Interface edits to a minibinder against an AIG2 family protein

The target is an AIG2 family protein from Candidatus Levybacteria.

Target sequence: MAKILFFGYGANREKTRIVDILRASNLVGDDLKLDGGYGARVDGMILGIQDLEQIPEVARKSLLEVWGSNFRAYTVKPGTGQVAGVLWGLNEKQFQTLKEWEHDGVWRKFIEVEITTTDQHKLKAFTDKALDDSKVVQIVDGLNYESNLNMEGMKAPVKKENDEYRIKELQVIREKLAQVTSKS

Starting binder, the first template: MATVRGVSLSRFTPEQRRRFRRLVARFLRLKREGKLTRFQTLMFRVQLYSMLARFGGLSDEEIRRFWRRLSA

Modelled complex:
């Protein structure tokens, strides 16, 4: 069972956020089991914030109606810097669910990036970013930032059991990825 | 007054209750006006699910029942 590698930043660093998205999308059973959870970073990227004025008009009214006028979203963009996040291993249903949640193709898009795990492995993974990243209101410290901009008081603390759970799954993901990419 | 659509908010802080009530009211307004898109519905559902699970301590089944009642 091949896993799709996903680098989550912002609220997508939080296991509970991703699982809540999966549950709210009617996934059940094994499709609620989120693999990975390895600390990681992307280099050559800076972390920016967009408010509603920086978000394309096609999405602006919809987001305003749901989130209110104080809605903000993180994006990565090229630059001298680093952005801390978490590497997740997704099945196809989980991946497509996150693409829908992130409104892929409307005001955000998925891209492939090289990430470095905290145990210093370099891997290719998908992440999401603003479709138009030229407009941000603020650049923030990508290594020390608040995960959840829109649901204050909803951030989950990082827990030790999450770290231990993550280590066992990375080897399976790396072995499958190495099999695919070892032809040279 | 700590009940919304059959769900107790007694475990919520006062601020969490206000946020939850505002979110429910916003969803119901858009639903009545016929303005909810599929994407907006998902965004509301995730927010409501998160608050009920994290602040209210509700099980997945309790939250799904709440959502069915709210979205009917």
């Amino acid at each position: 069972m091949a896993k799709i590698l996903f680098f989550g930043y912002g609220a997508n660093r939080e296991k509970t956020r991703i699982v809540d998205i999966l549950r709210a999308s009617n996934l059940v059973g094994d499709d609620l089991k989120l693999d990975g959870g390895y600390g990681a970073r992307v280099d050559g990227m800076i972390l920016g914030i967009q408010d509603l004025e920086q978000i394309p008009e096609v999405a602006r009214k919809s987001l305003l109606e749901v989130w209110g006028s104080n809605f903000r979203a993180y994006t990565v963009k090229p630059g001298t810097g680093q952005v801390a996040g978490v590497l997740w291993g997704l099945n196809e249903k989980q991946f497509q669910t996150l693409k829908e949640w992130e409104h892929d193709g409307v005001w955000r898009k998925f891209i492939e990036v090289e990430i470095t795990t905290t145990d210093q492995h370099k891997l290719k993974a998908f992440t999401d970013k603003a479709l138009d990243d030229s407009k941000v209101v603020q650049i923030v410290d990508g290594l020390n930032y608040e995960s959840n901009l829109n649901m204050e008081g909803m951030k989950a603390p990082v827990k030790k059991e999450n770290d231990e759970y993550r280590i066992k799954e990375l080897q399976v993901i790396r072995e499958k990825l190495a099999q695919v990419t070892s032809k040279s | 007054m700590a009940t919304v659509r059959g769900v107790s908010l007694s475990r919520f802080t006062p601020e969490q209750r206000r946020r939850f009530r505002r979110l429910v009211a916003r969803f119901l307004r858009l639903k009545r006006e016929g303005k909810l898109t599929r994407f907006q519905t998902l965004m509301f559902r995730v927010q409501l699910y998160s608050m009920l699970a994290r602040f209210g301590g509700l099980s997945d089944e309790e939250i799904r029942r709440f959502w069915r009642r709210l979205s009917a």

All structures and binding changes described here are computed predictions, not measurements.

Step 1. The binder receives Phe39Trp+Leu42Lys+Met43Gln in helix 2. On the target, Phe39 touches His103, Leu42 touches Glu100 and Trp101, and Met43 lies against Leu63, Val66, Trp67 and Trp101. The combination is predicted to strengthen binding and becomes the template. Trp39 contacts target Leu63 and His103 and hydrogen-bonds to the backbone of Glu100 and Trp101, while Lys42 forms a salt bridge with Glu100. Gln43 stays against target Val66 and Trp101 and hydrogen-bonds to Trp67 and the Trp101 backbone. Pairing the polar groups of this partly hydrophobic site probably helps, though no single edit can be credited.

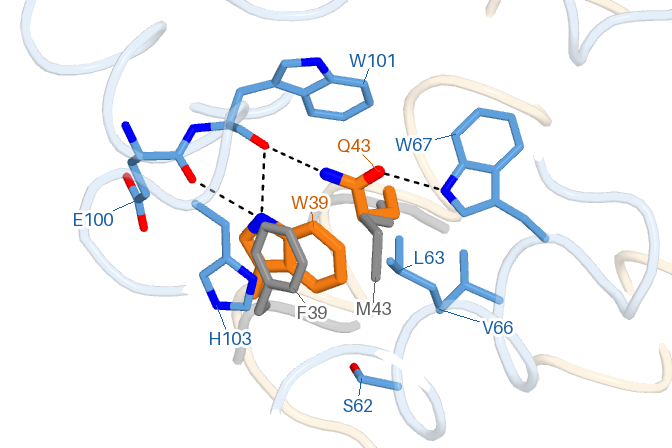
Met43Gln and Phe39Trp, with old side chains in gray, new ones in orange, and target residues including Trp67, Glu100, Trp101 and His103 in blue. Throughout, dashed lines are the polar contacts of just the one model drawn; the discussion ignores those that don't recur across predictions.

Step 2. Ser50Leu replaces a helix 2 serine that hydrogen-bonds to target Asp20. The predicted effect is negative, and Ser50 stays. The leucine reaches target Arg17 and Met151 but cannot bond to the aspartate, so a bulky nonpolar group may fit poorly in this charged area.

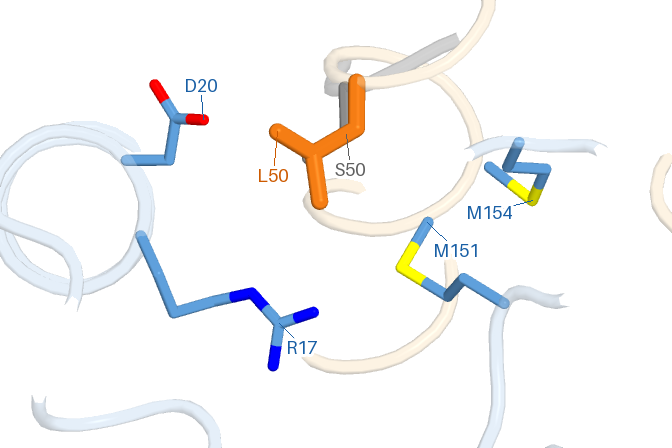
Ser50Leu with target Arg17, Asp20, Met151 and Met154.

Step 3. Arg26Lys alters a helix 1 residue that hydrogen-bonds to the backbone of target Val66. Predicted binding is essentially unchanged, and the template is kept. Lys26 only grazes target Glu65 and Gly68, which suggests that the arginine's bond contributes little.

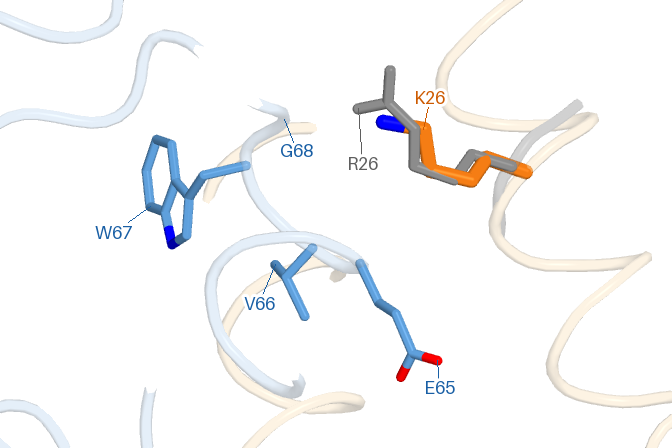
Arg26Lys with target Glu65, Val66, Trp67 and Gly68.

Step 4. Gln43Asp replaces the glutamine that bonds to target Trp67 and the Trp101 backbone. The edit is expected to hurt substantially and is dropped. Asp43 keeps the packing and the Trp67 bond but loses the backbone bond, and binder Trp39 loses its backbone bonds too. A likely reason is that aspartate is shorter, lacks a side-chain hydrogen-bond donor and brings charge among hydrophobic residues.

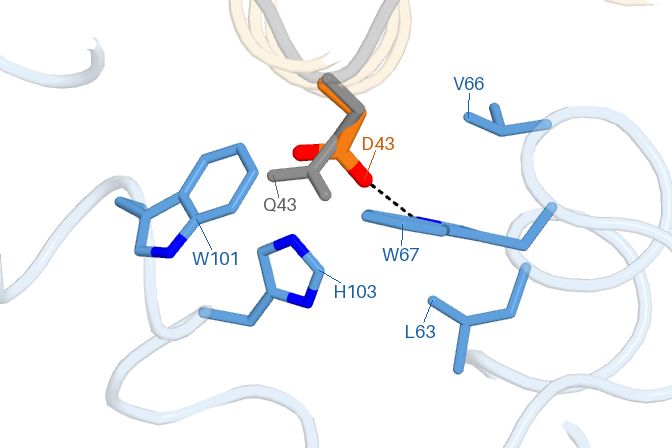
Gln43Asp with target Val66, Trp67, Trp101 and His103.

Step 5. Gln43Leu+Val46Ala+Gln47Thr changes the same glutamine and two helix 2 neighbours. Val46 rests on target Asp20, Ile21 and Trp101, while Gln47 touches target Trp67 and Met151 and bonds to the Val66 backbone. The set is predicted to weaken binding sharply and is not kept. Leu43 packs without hydrogen bonds, Ala46 reaches only Trp101, and Thr47 scarcely meets the target. Lost bonds and thinner packing could both contribute.

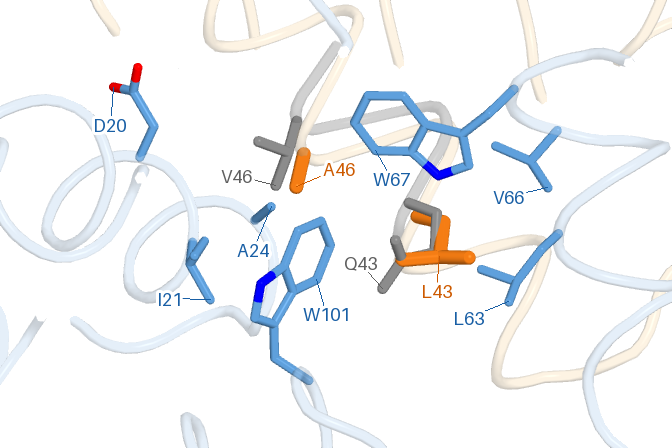
Gln43Leu and Val46Ala with target Asp20, Ile21, Val66, Trp67 and Trp101.

Step 6. In Trp39Arg+Gln40Glu+Val46Ala, the valine edit recurs alongside changes to Trp39, which lies against target Leu63 and His103, and Gln40, which bonds to target Ser62 and touches Val66. The predicted effect is strongly negative, so the template stands. The variant cannot be placed reliably on the target, leaving no contacts to explain the loss.

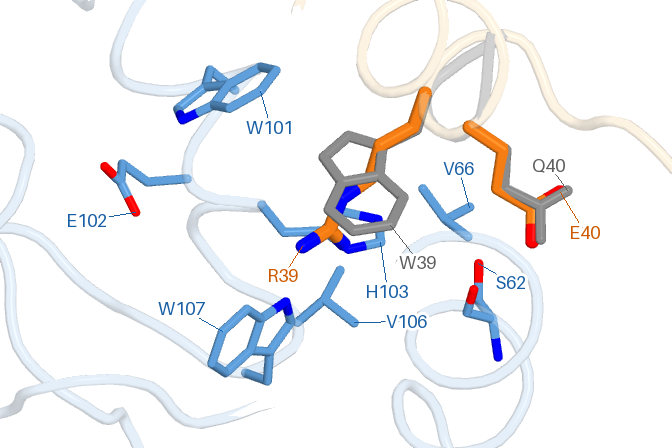
Trp39Arg and Gln40Glu, overlaid on the template's pose, with target Ser62, Val66, Trp101 and His103.

Step 7. Arg19Gln+Gln43Ile+Tyr49His spans helices 1 and 2. On the target, Arg19 bonds to the Asn150 backbone, Gln43 bonds to Trp67 and the Trp101 backbone, and Tyr49 lies on Asp20 and Arg23, bonding to the latter. Together the edits are predicted to impair binding severely and are discarded. Gln19 makes only glancing contact, His49 retains just its packing against Arg23, and Ile43 occupies its site without hydrogen bonds. Position 43 is a plausible cause, but it is not isolated here.

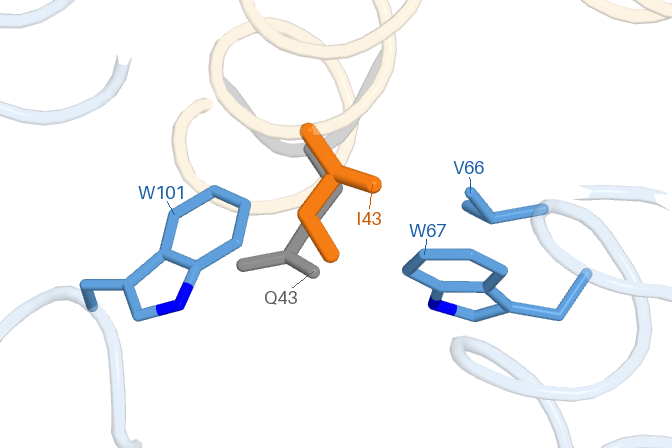
Gln43Ile with target Val66, Trp67 and Trp101.

Step 8. Arg38His replaces a helix 2 arginine that forms a salt bridge with target Glu100. It is expected neither to help nor to hurt appreciably, and Arg38 remains. The histidine hardly reaches Glu100, but binder Lys42 also pairs with that glutamate and may make the arginine dispensable.

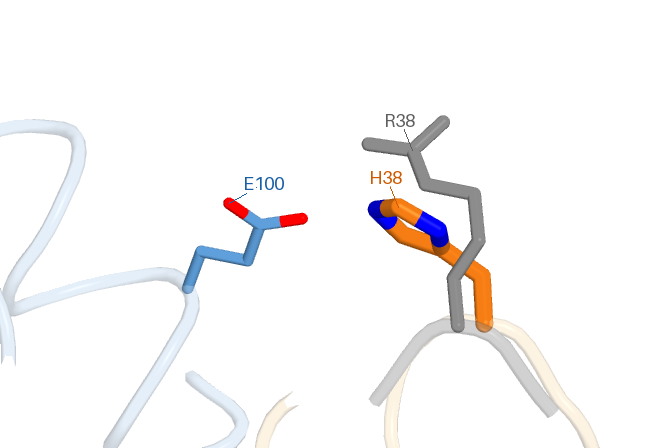
Arg38His with target Glu100.

Step 9. Phe44Leu changes a helix 2 residue resting on target Val66. The predicted effect is neutral, and the template is unchanged. Leu44 makes the same contact, so an aromatic ring appears unnecessary.

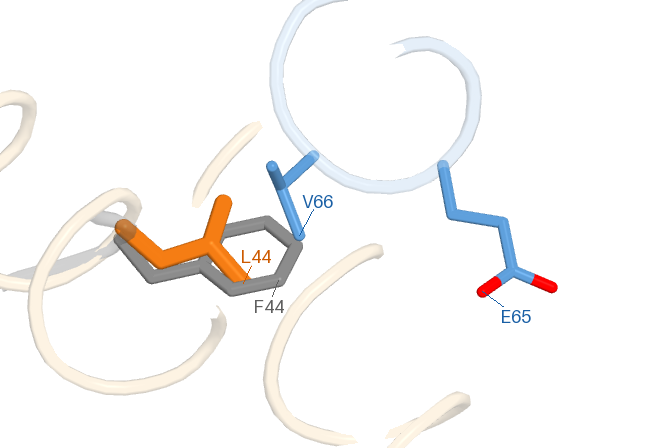
Phe44Leu with target Glu65 and Val66.

Step 10. Phe44Pro edits the same contact with target Val66. This is predicted to weaken binding greatly, and Phe44 is retained. No dependable bound arrangement emerges. Proline lacks the backbone NH needed within a helix and probably distorts helix 2, which carries most of the interface.

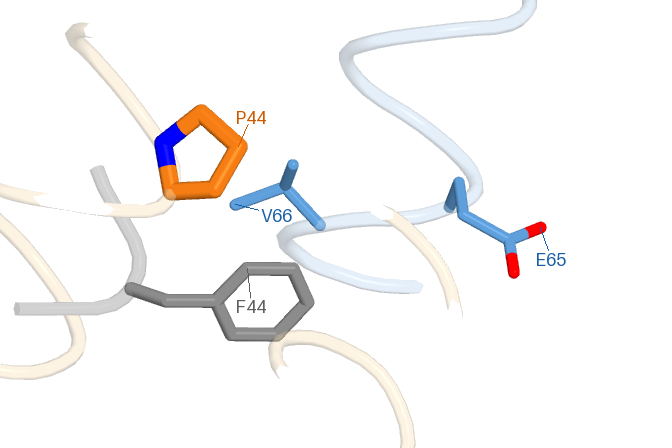
Phe44Pro with target Glu65 and Val66.

Step 11. Gln43Leu, now alone, replaces the amide bonded to target Trp67 and the Trp101 backbone. The edit is expected to hurt badly and is set aside. Leu43 still touches target Val66 and Trp101 but makes no hydrogen bonds, and binder Trp39 and Gln40 lose their bonds to target Glu100 and Ser62, respectively. This edit could by itself account for a large loss like that in step 5, and packing alone appears insufficient at this position.

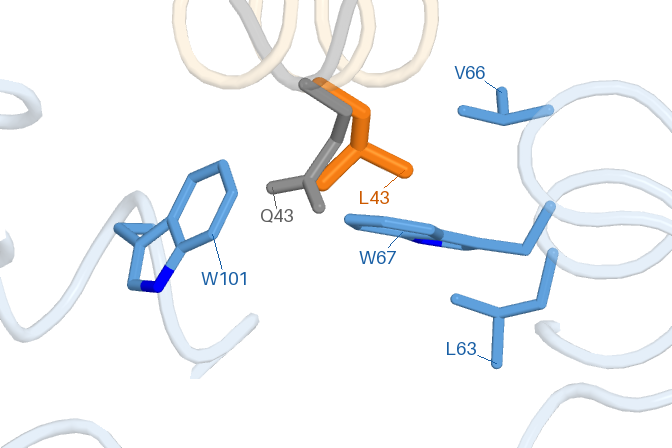
Gln43Leu with target Leu63, Val66, Trp67 and Trp101.

Step 12. Asp60Leu changes a helix 3 residue that lies against target Arg23 and forms a salt bridge with it. The predicted effect is large and negative, so Asp60 stays. The binder's placement becomes uncertain. The charge pair may anchor helix 3, although an effect on the binder's own fold is also possible.

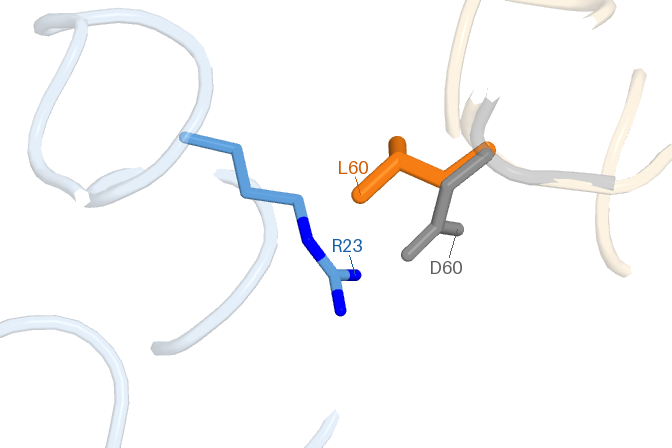
Asp60Leu, overlaid on the template's pose, with target Arg23.

Step 13. Tyr49Ile replaces the helix 2 tyrosine that touches target Asp20 and hydrogen-bonds to Arg23. The edit is predicted to improve binding and enters the template. Ile49 gives up the hydrogen bond but contacts target Ala24 as well as Asp20 and Arg23. A compact, branched side chain may sit more snugly against this target helix.

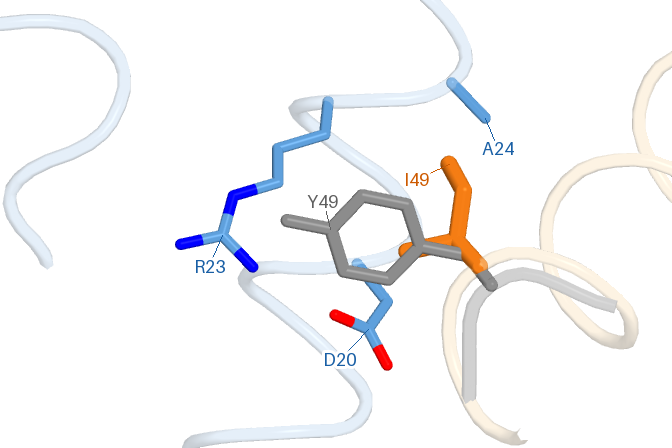
Tyr49Ile with target Asp20, Arg23 and Ala24.

Step 14. Arg45Lys alters a helix 2 residue that touches target Ala24 and hydrogen-bonds to its backbone and to Asn26. Little change in binding is predicted, and the template keeps Arg45. Lys45 reproduces these contacts, suggesting that either long, positively charged donor serves.

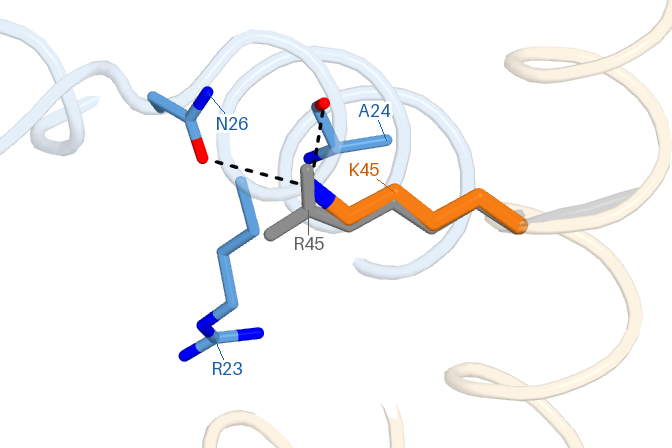
Arg45Lys with target Arg23, Ala24 and Asn26.

Step 15. Gln40Leu+Gln47Tyr+Arg54His runs along helix 2. On the target, Gln40 bonds to Ser62 and touches Val66, Gln47 touches Trp67, and Arg54 touches Thr16 and forms a salt bridge with Asp20. The net predicted effect is about neutral, and the edits are not adopted. Leu40 only packs against Ser62, Tyr47 spreads over target Val66, Trp67 and Met151, and His54 stays on Thr16 and hydrogen-bonds to Asp20. Added packing may offset lost polar contacts. Binder Gln43 also loses its bond to the target Trp101 backbone, so that bond alone is unlikely to explain the sensitivity of position 43.

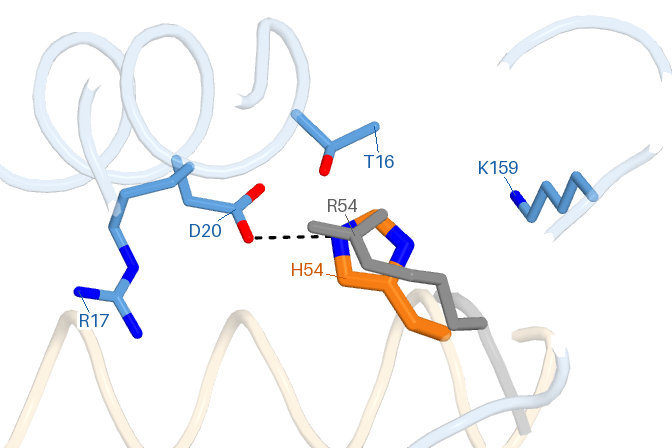
Arg54His with target Thr16, Arg17, Asp20 and Lys159.

The best design is the template from step 13, Phe39Trp+Leu42Lys+Met43Gln+Tyr49Ile. Its interface is modelled with confidence, and it is predicted to bind far better than the starting binder.

Final sequence: MATVRGVSLSRFTPEQRRRFRRLVARFLRLKREGKLTRWQTKQFRVQLISMLARFGGLSDEEIRRFWRRLSA

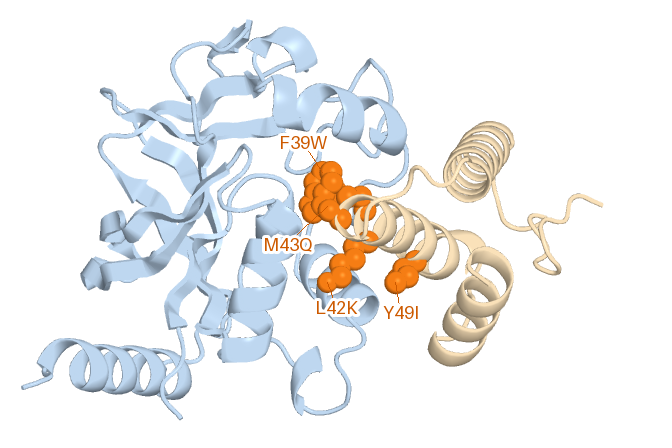
The final complex, with the target in pale blue, the binder in pale orange and the side chains that differ from the start as orange spheres.

The predictions favor an unbroken helix 2 that combines packing with hydrogen bonds. Their clearest preference is glutamine at binder position 43, a neutral amide that fits against target Val66, Trp67 and Trp101. Beside it they favor Trp39 against target Leu63 and His103, and Lys42 opposite target Glu100, though these are supported only as a group with Gln43. Along the target helix bearing Asp20, Arg23 and Ala24, they favor a branched hydrophobic residue at binder position 49, serine over leucine at 50, and aspartate at 60 to pair with Arg23.

There is latitude elsewhere in the binder, where lysine at 26 or 45, histidine at 38 and leucine at 44 each leave predicted binding about the same. The changes to avoid are aspartate or leucine at 43, proline at 44, and leucine at 50 or 60. Isoleucine at 43 and alanine at 46 also merit caution, although they fare poorly only in combinations that do not reveal their separate effects.